# Design review: a minibinder against a bacterial GAF domain-containing protein

The target was a bacterial GAF domain-containing protein.

Target sequence: MISLSPTSITSRLPLGDFRARCQALCEALRTAHPQYDWIGLYWVDGDHLVLGPWTGDEPTEHTRIPIAQGICGAAVREDQTIIVDDVHSDPRYLSCFVSTRSEIVVPIYADGLVIGEIDIDGKNVKDFDASDQKFLEAIAEFIGREWPGRW

Starting binder sequence: MISEEEFMRATERALERALGLPPTDEAVREAFAEPFQYLTEKEIRRVIKAVKRIIELHQAGDREQVERRARLLALAMRGAYAKAKRREAARQ

Predicted structure:
Amino acid sequence: MISLSPTSITSRLPLGDFRARCQALCEALRTAHPQYDWIGLYWVDGDHLVLGPWTGDEPTEHTRIPIAQGICGAAVREDQTIIVDDVHSDPRYLSCFVSTRSEIVVPIYADGLVIGEIDIDGKNVKDFDASDQKFLEAIAEFIGREWPGRW
Amino acid sequence: MISEEEFMRATERALERALGLPPTDEAVREAFAEPFQYLTEKEIRRVIKAVKRIIELHQAGDREQVERRARLLALAMRGAYAKAKRREAARQ
């Protein structure tokens, strides 16, 4: 399979406002990467992460997550990408879907500040590695550059 | 190492000082000298970028965006403090 670059995905997004482009980005990422089983973008709102655009087979129950909780909260609190090879062995995991086995969470920065994160669930143990991290951090950088300064 | 509360108060004072200064690296480093003593150079550069943008928005009179970004800065500084505490613990 030919590896897609961040630019090959971001350059083909349809015209539209930030929300529409972010929704299209989630869909494009999932289409290009079969192991990205569920993708959502959460935005920081006070002491919570609030779900914005997403794609996957089913909606999550976790549409507002306290920053103090979960793997998503940990990415913000620790100011770094978190890869969880097996969510069933991680005490931070908030159960979203029975089928989820692994997760990657990538903070989104704008102007040096964390504004949100990319959250991706995988159906298999170890669906994500350092190459996914590098790729998704470039995607997060693109999102941060497009951010209009509000939610 | 100072407490989280002391670090956050130093951050608040630093931002208040910075709002009256030009949006330059030198001005932000001067205003934030106290909290920056606990941070890595990489962390400092990110905070400088954030504060310069806040100063620009303040000068433009965009009070709403200044307030929103100040809250994000507080979150970022709490994260940086937490990392600093972990670095201190790891040296033992």

Binding was never measured, and every structure and outcome described here is a computed prediction.

## 1. R46M/A50I/L73M

On binder helix 3, R46 formed a salt bridge with target D79 and rested against Y109, while A50 made a backbone hydrogen bond with target D111 and touched G112 and L113. Binder L73, on helix 4, also met target L113. Scoring R46M/A50I/L73M suggested much poorer binding to the target. No reliable bound arrangement emerged. A lost charge pair or crowding at position 50 could have been responsible, but the replacements were not separated. The starting design remained the parent sequence.

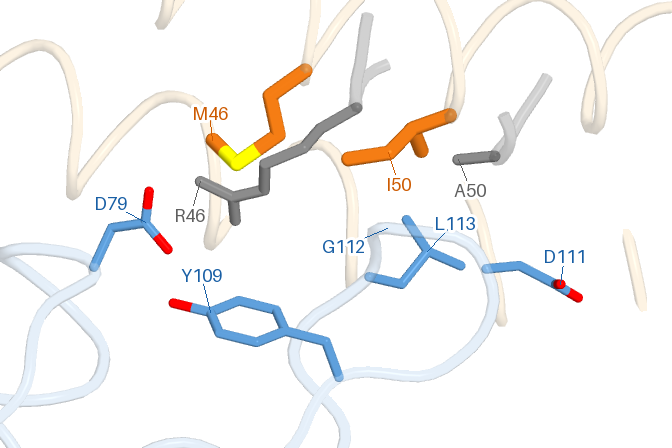
R46M and A50I near target D79, Y109, D111, G112 and L113, with old side chains in gray, new ones in orange and target residues in blue. In every panel, a dashed line is a polar contact in that particular model; the text counts only contacts that most of the models share.

## 2. A50K/L73R/K83R

Binder A50 and L73 both touched target L113, and binder K83, on helix 4, lay against target E78 and D79. Carrying A50K/L73R/K83R, the binder was predicted to be severely impaired relative to the parent sequence. It could not be placed on the target with confidence. Long, charged side chains may have suited the nonpolar L113 poorly, though no single replacement could be blamed.

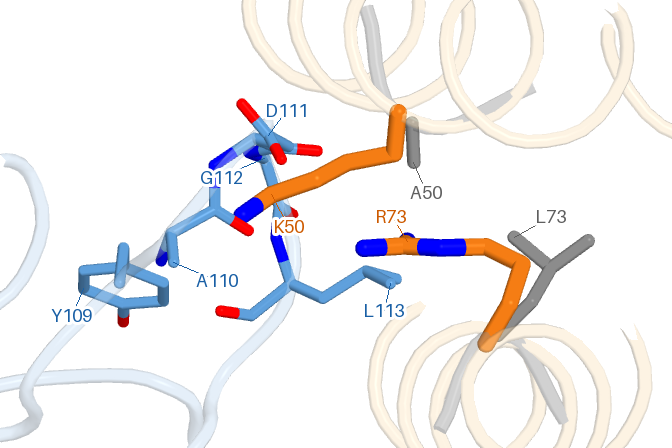
A50K and L73R, overlaid on the earlier design's pose, beside target Y109, A110, D111, G112 and L113.

## 3. R69H

Binder R69, on helix 4, formed a salt bridge with target D111 and leaned on L113 and W147. The modelled outcome of R69H was a less stable complex. Histidine kept only the L113 contact. Being shorter and mostly neutral, it probably could not stand in for arginine opposite the aspartate.

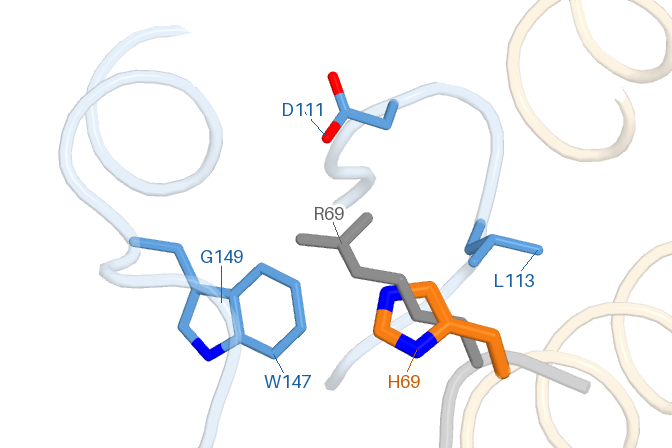
R69H with target D111, L113, W147 and G149.

## 4. R46W

Binder R46 paired with target D79 and lay against Y109. The R46W variant's predicted affinity for the target decreased sharply. Its placement was too uncertain to assign contacts. Tryptophan cannot form a salt bridge, and its rigid ring may have fitted badly where a flexible arginine had been.

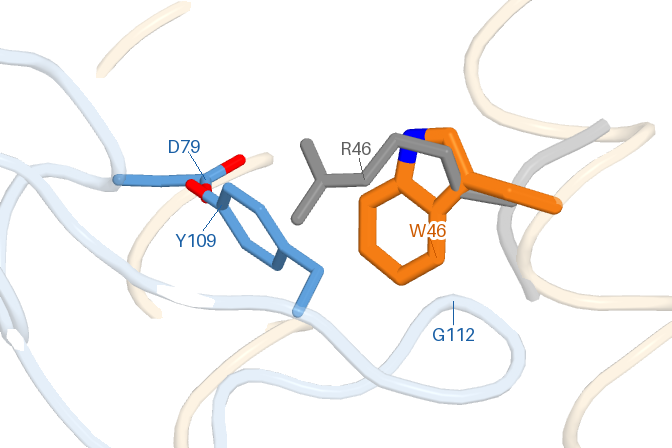
R46W with target D79, Y109 and G112.

## 5. L72M

Binder L72, on helix 4, sat against the target strand residues V44 and L113. With L72M, predicted binding improved over the parent sequence. Methionine kept these contacts and reached target W151, which binder R69 now touched too. A longer, more flexible nonpolar side chain may have followed this hydrophobic patch more closely. L72M was carried forward.

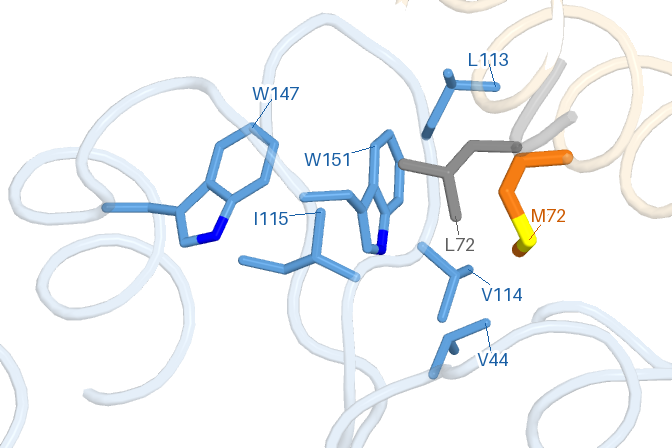
L72M among target V44, L113, V114, I115, W147 and W151.

## 6. M72R

In the new parent sequence, binder M72 touched target V44, L113 and W151. Scoring M72R suggested far poorer binding. The prediction gave no dependable complex, plausibly because burying a charge among nonpolar side chains is costly. Methionine was retained.

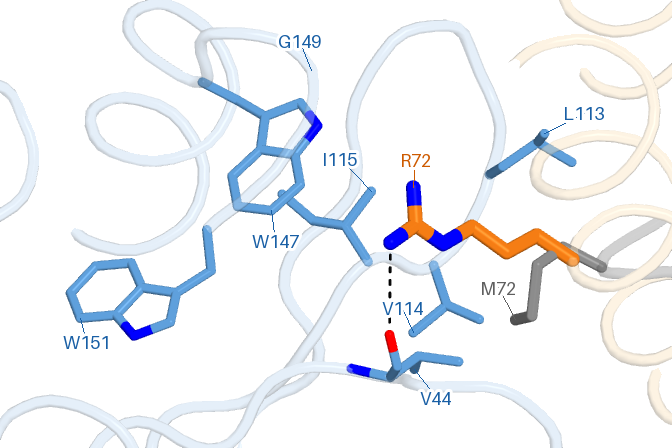
M72R near target V44, L113, I115, W147 and W151.

## 7. K83R

In the parent sequence's model, binder K83 lay against target D79, forming a salt bridge with it and a hydrogen bond to its backbone. Carrying K83R, the binder was improved in predicted binding. Arginine kept the salt bridge, touched target E78 and hydrogen-bonded to the backbone of target R77. Its broad guanidinium group probably helped it engage an acid and a backbone carbonyl together.

Contacts also shifted elsewhere. Binder R46 gained a hydrogen bond to target Y109, and binder A50 and Q65 gained bonds to the backbones of target D111 and G149, respectively. Binder A50 lost its contact with target G112, as did binder D62 and Q65 with target R150. K83R joined L72M in the parent sequence.

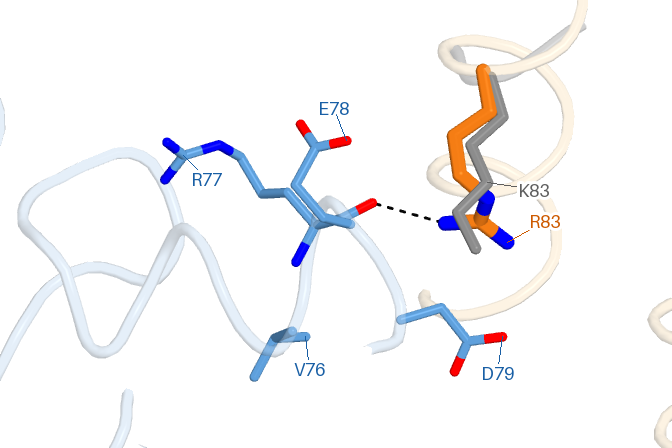
K83R, with the old binder overlaid on the new pose, beside target V76, R77, E78 and D79.

## 8. R83F

Binder R83 engaged target R77, E78 and D79, where a helix runs into a loop. The computed outcome of R83F was a strongly destabilized complex. Phenylalanine touched only E78, with neither the salt bridge nor the hydrogen bond. Among other changes, binder R86 lost its salt bridge to target E78. A nonpolar ring appeared to be a poor match for this acidic site.

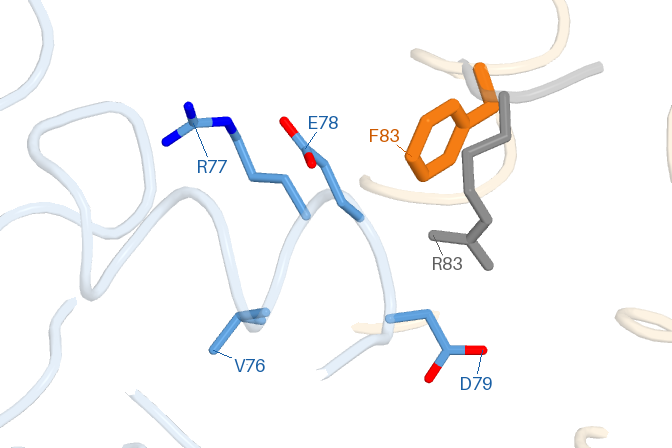
R83F with target V76, R77, E78 and D79.

## 9. A33G

Binder A33, on helix 2, had no persistent contact with the target. The A33G variant's predicted affinity was roughly maintained. Glycine made no lasting contact either, and although it tends to loosen helices, no such cost was evident. The parent sequence kept alanine.

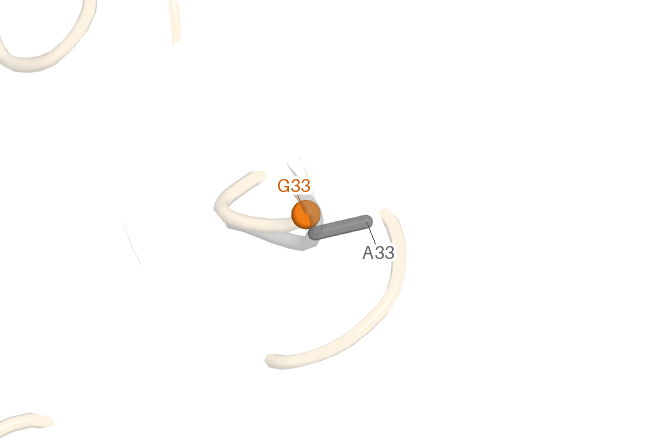
A33G, with no target residue near enough to be drawn.

## 10. R83A

Binder R83 bonded to the target R77 backbone, touched E78 and paired with D79. With R83A, predicted binding deteriorated versus the parent sequence. Alanine made no consistent target contact. Among wider shifts, binder E43 approached the like-charged target D79, and binder A50 and Q65 lost their hydrogen bonds, although binder D62 regained a salt bridge with target R150. Alanine and phenylalanine both removed arginine's polar bonds, which likely explained the shared decline; the ring's bulk may have added to its cost.

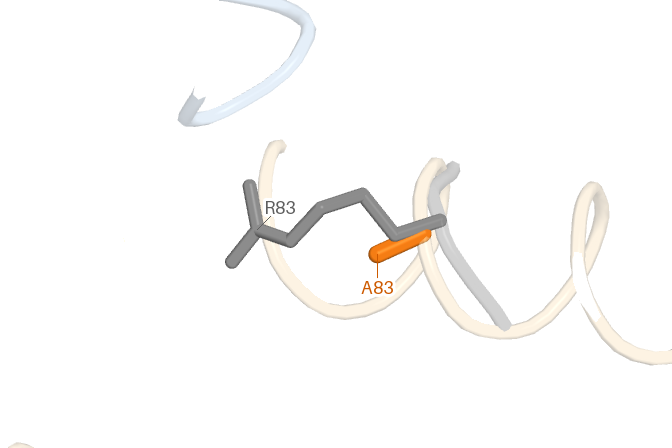
R83A, with the old binder overlaid on the new pose and no target residue near enough to be drawn.

## 11. M72F

As modelled after K83R, binder M72 rested on target I115 and W147. Scoring M72F suggested essentially unchanged binding. Phenylalanine kept these contacts and added target V44 and L113, while binder L75 also reached V44. The patch seemed to accept a larger nonpolar group, but the extra contacts brought no clear predicted gain, and M72F was not adopted.

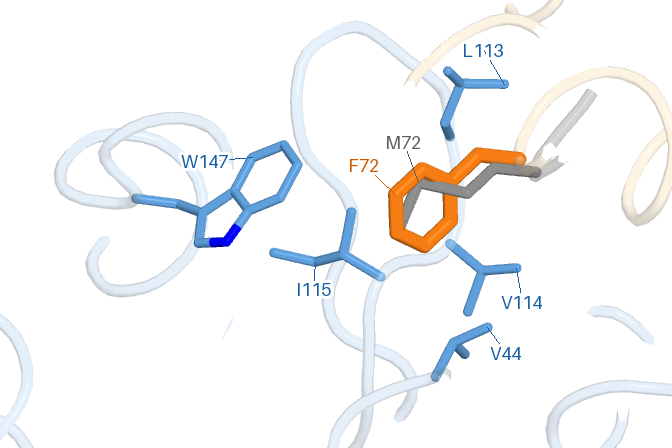
M72F among target V44, L113, V114, I115 and W147.

## 12. R69Q

Binder R69 held its salt bridge with target D111. Carrying R69Q, the binder was expected to be greatly impaired relative to the parent sequence. Glutamine only grazed target L113. Binder Q65, M72 and L73 also lost their respective links to target G149, W147 and L113. Together with R69H, this suggested that the charge pair helped seat this stretch of helix 4.

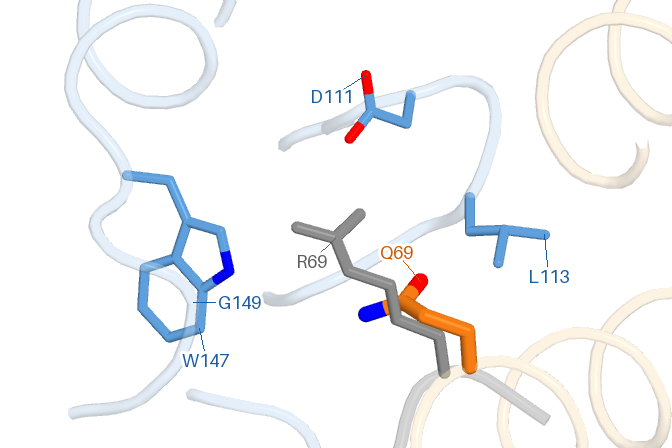
R69Q with target D111, L113, W147 and G149.

## 13. A50V

Binder A50 touched target L113 and was hydrogen-bonded, backbone to backbone, with target D111. The predicted outcome of A50V was a far less stable complex. No trustworthy binding geometry was found. With the main chains so close, there was probably little room for a branched side chain, and valine also favors helices less than alanine does.

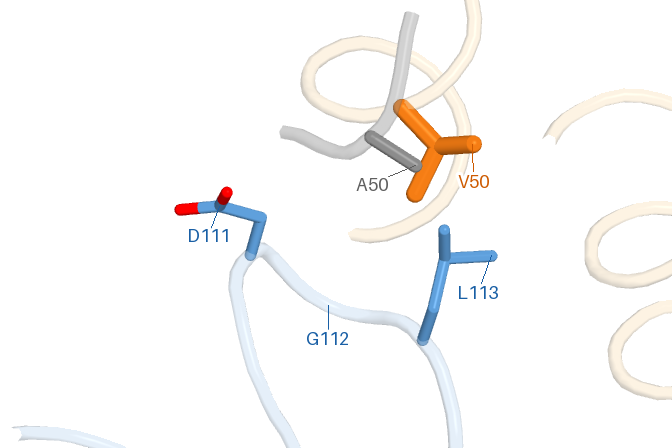
A50V beside target D111, G112 and L113.

## 14. A33G/M72L/G79H

Binder A33 had no lasting target contact, binder M72 lay on target I115 and W147, and binder G79, on helix 4, just brushed target R77. The A33G/M72L/G79H variant's predicted affinity increased. Binder G33 stayed out of contact, the restored L72 met target V44 and L113, and binder H79 settled against target R77. Binder R68 also gained contact with target W147.

A33G alone had been neutral, and M72L reversed an earlier gain, so the added surface of histidine was a plausible contributor. G79H was never tried alone, however, and the credit belonged to the combination. All three replacements entered the parent sequence.

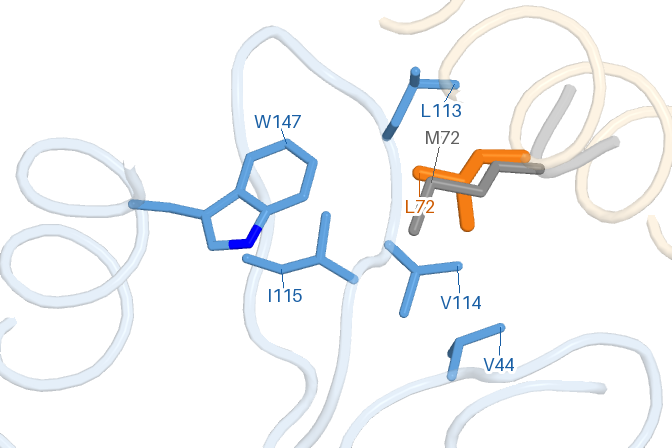
M72L among target V44, L113, V114, I115 and W147.

## 15. R86H

Binder R86, toward the end of helix 4, formed a salt bridge with target E78. With R86H, predicted binding held about steady versus the parent sequence. Histidine had no sustained target contact, which suggested that the bridge contributed little, perhaps because water competed for it at the edge of the interface. Arginine was retained.

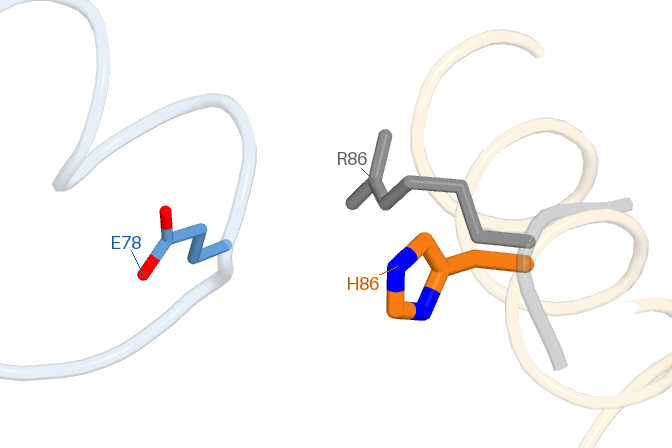
R86H near target E78.

## 16. R86E

This replacement reversed the charge of binder R86, the partner of target E78. Scoring R86E suggested largely unchanged binding. Glutamate made no stable contact, while binder R68 gained one with target R150. The new acid could presumably stay clear of E78. The parent sequence was left as it was.

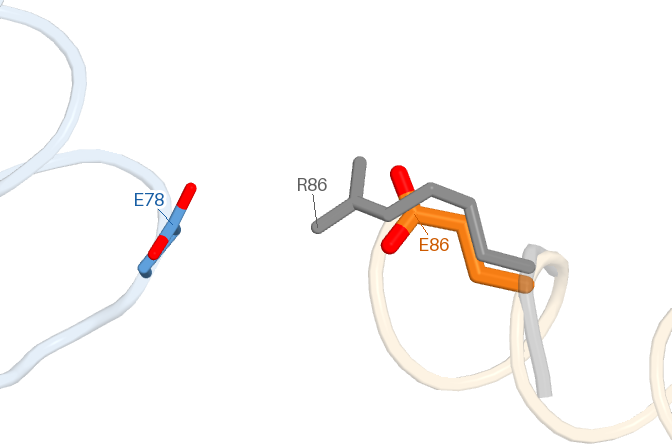
R86E near target E78.

## The best design and what the predictions favored

The best design came from variant 14 and differed from the start by A33G/G79H/K83R, with position 72 back at leucine. It was predicted to bind far better than the starting design, and its interface was modelled with confidence.

Final binder sequence: MISEEEFMRATERALERALGLPPTDEAVREAFGEPFQYLTEKEIRRVIKAVKRIIELHQAGDREQVERRARLLALAMRHAYARAKRREAARQ

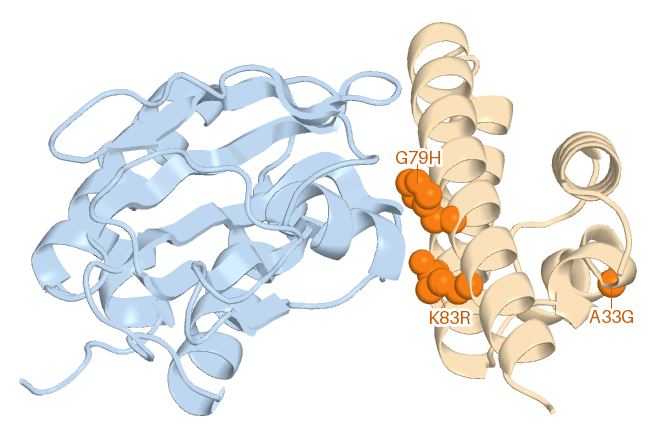
The whole final complex, with the target in pale blue, the binder in pale orange and side chains that differ from the start as orange spheres.

The predictions favored arginines on binder helices 3 and 4 facing the target's loop aspartates: R46 and R83 opposite target D79, and R69 opposite target D111. Arginine outperformed even lysine at binder position 83. The salt bridge from binder R86 to target E78, by contrast, appeared dispensable.

Around target L113, they favored a small alanine at binder position 50, where the backbones met, and a nonpolar side chain at position 72. Leucine, methionine and phenylalanine were all accommodated there, with methionine ahead of leucine in the only direct comparison. Histidine at binder position 79, against target R77, was favored only as part of a combination. The changes to avoid, on these predictions, were added bulk at binder position 50, a charged arginine at 72, and loss of the positive charge at 46, 69 or 83.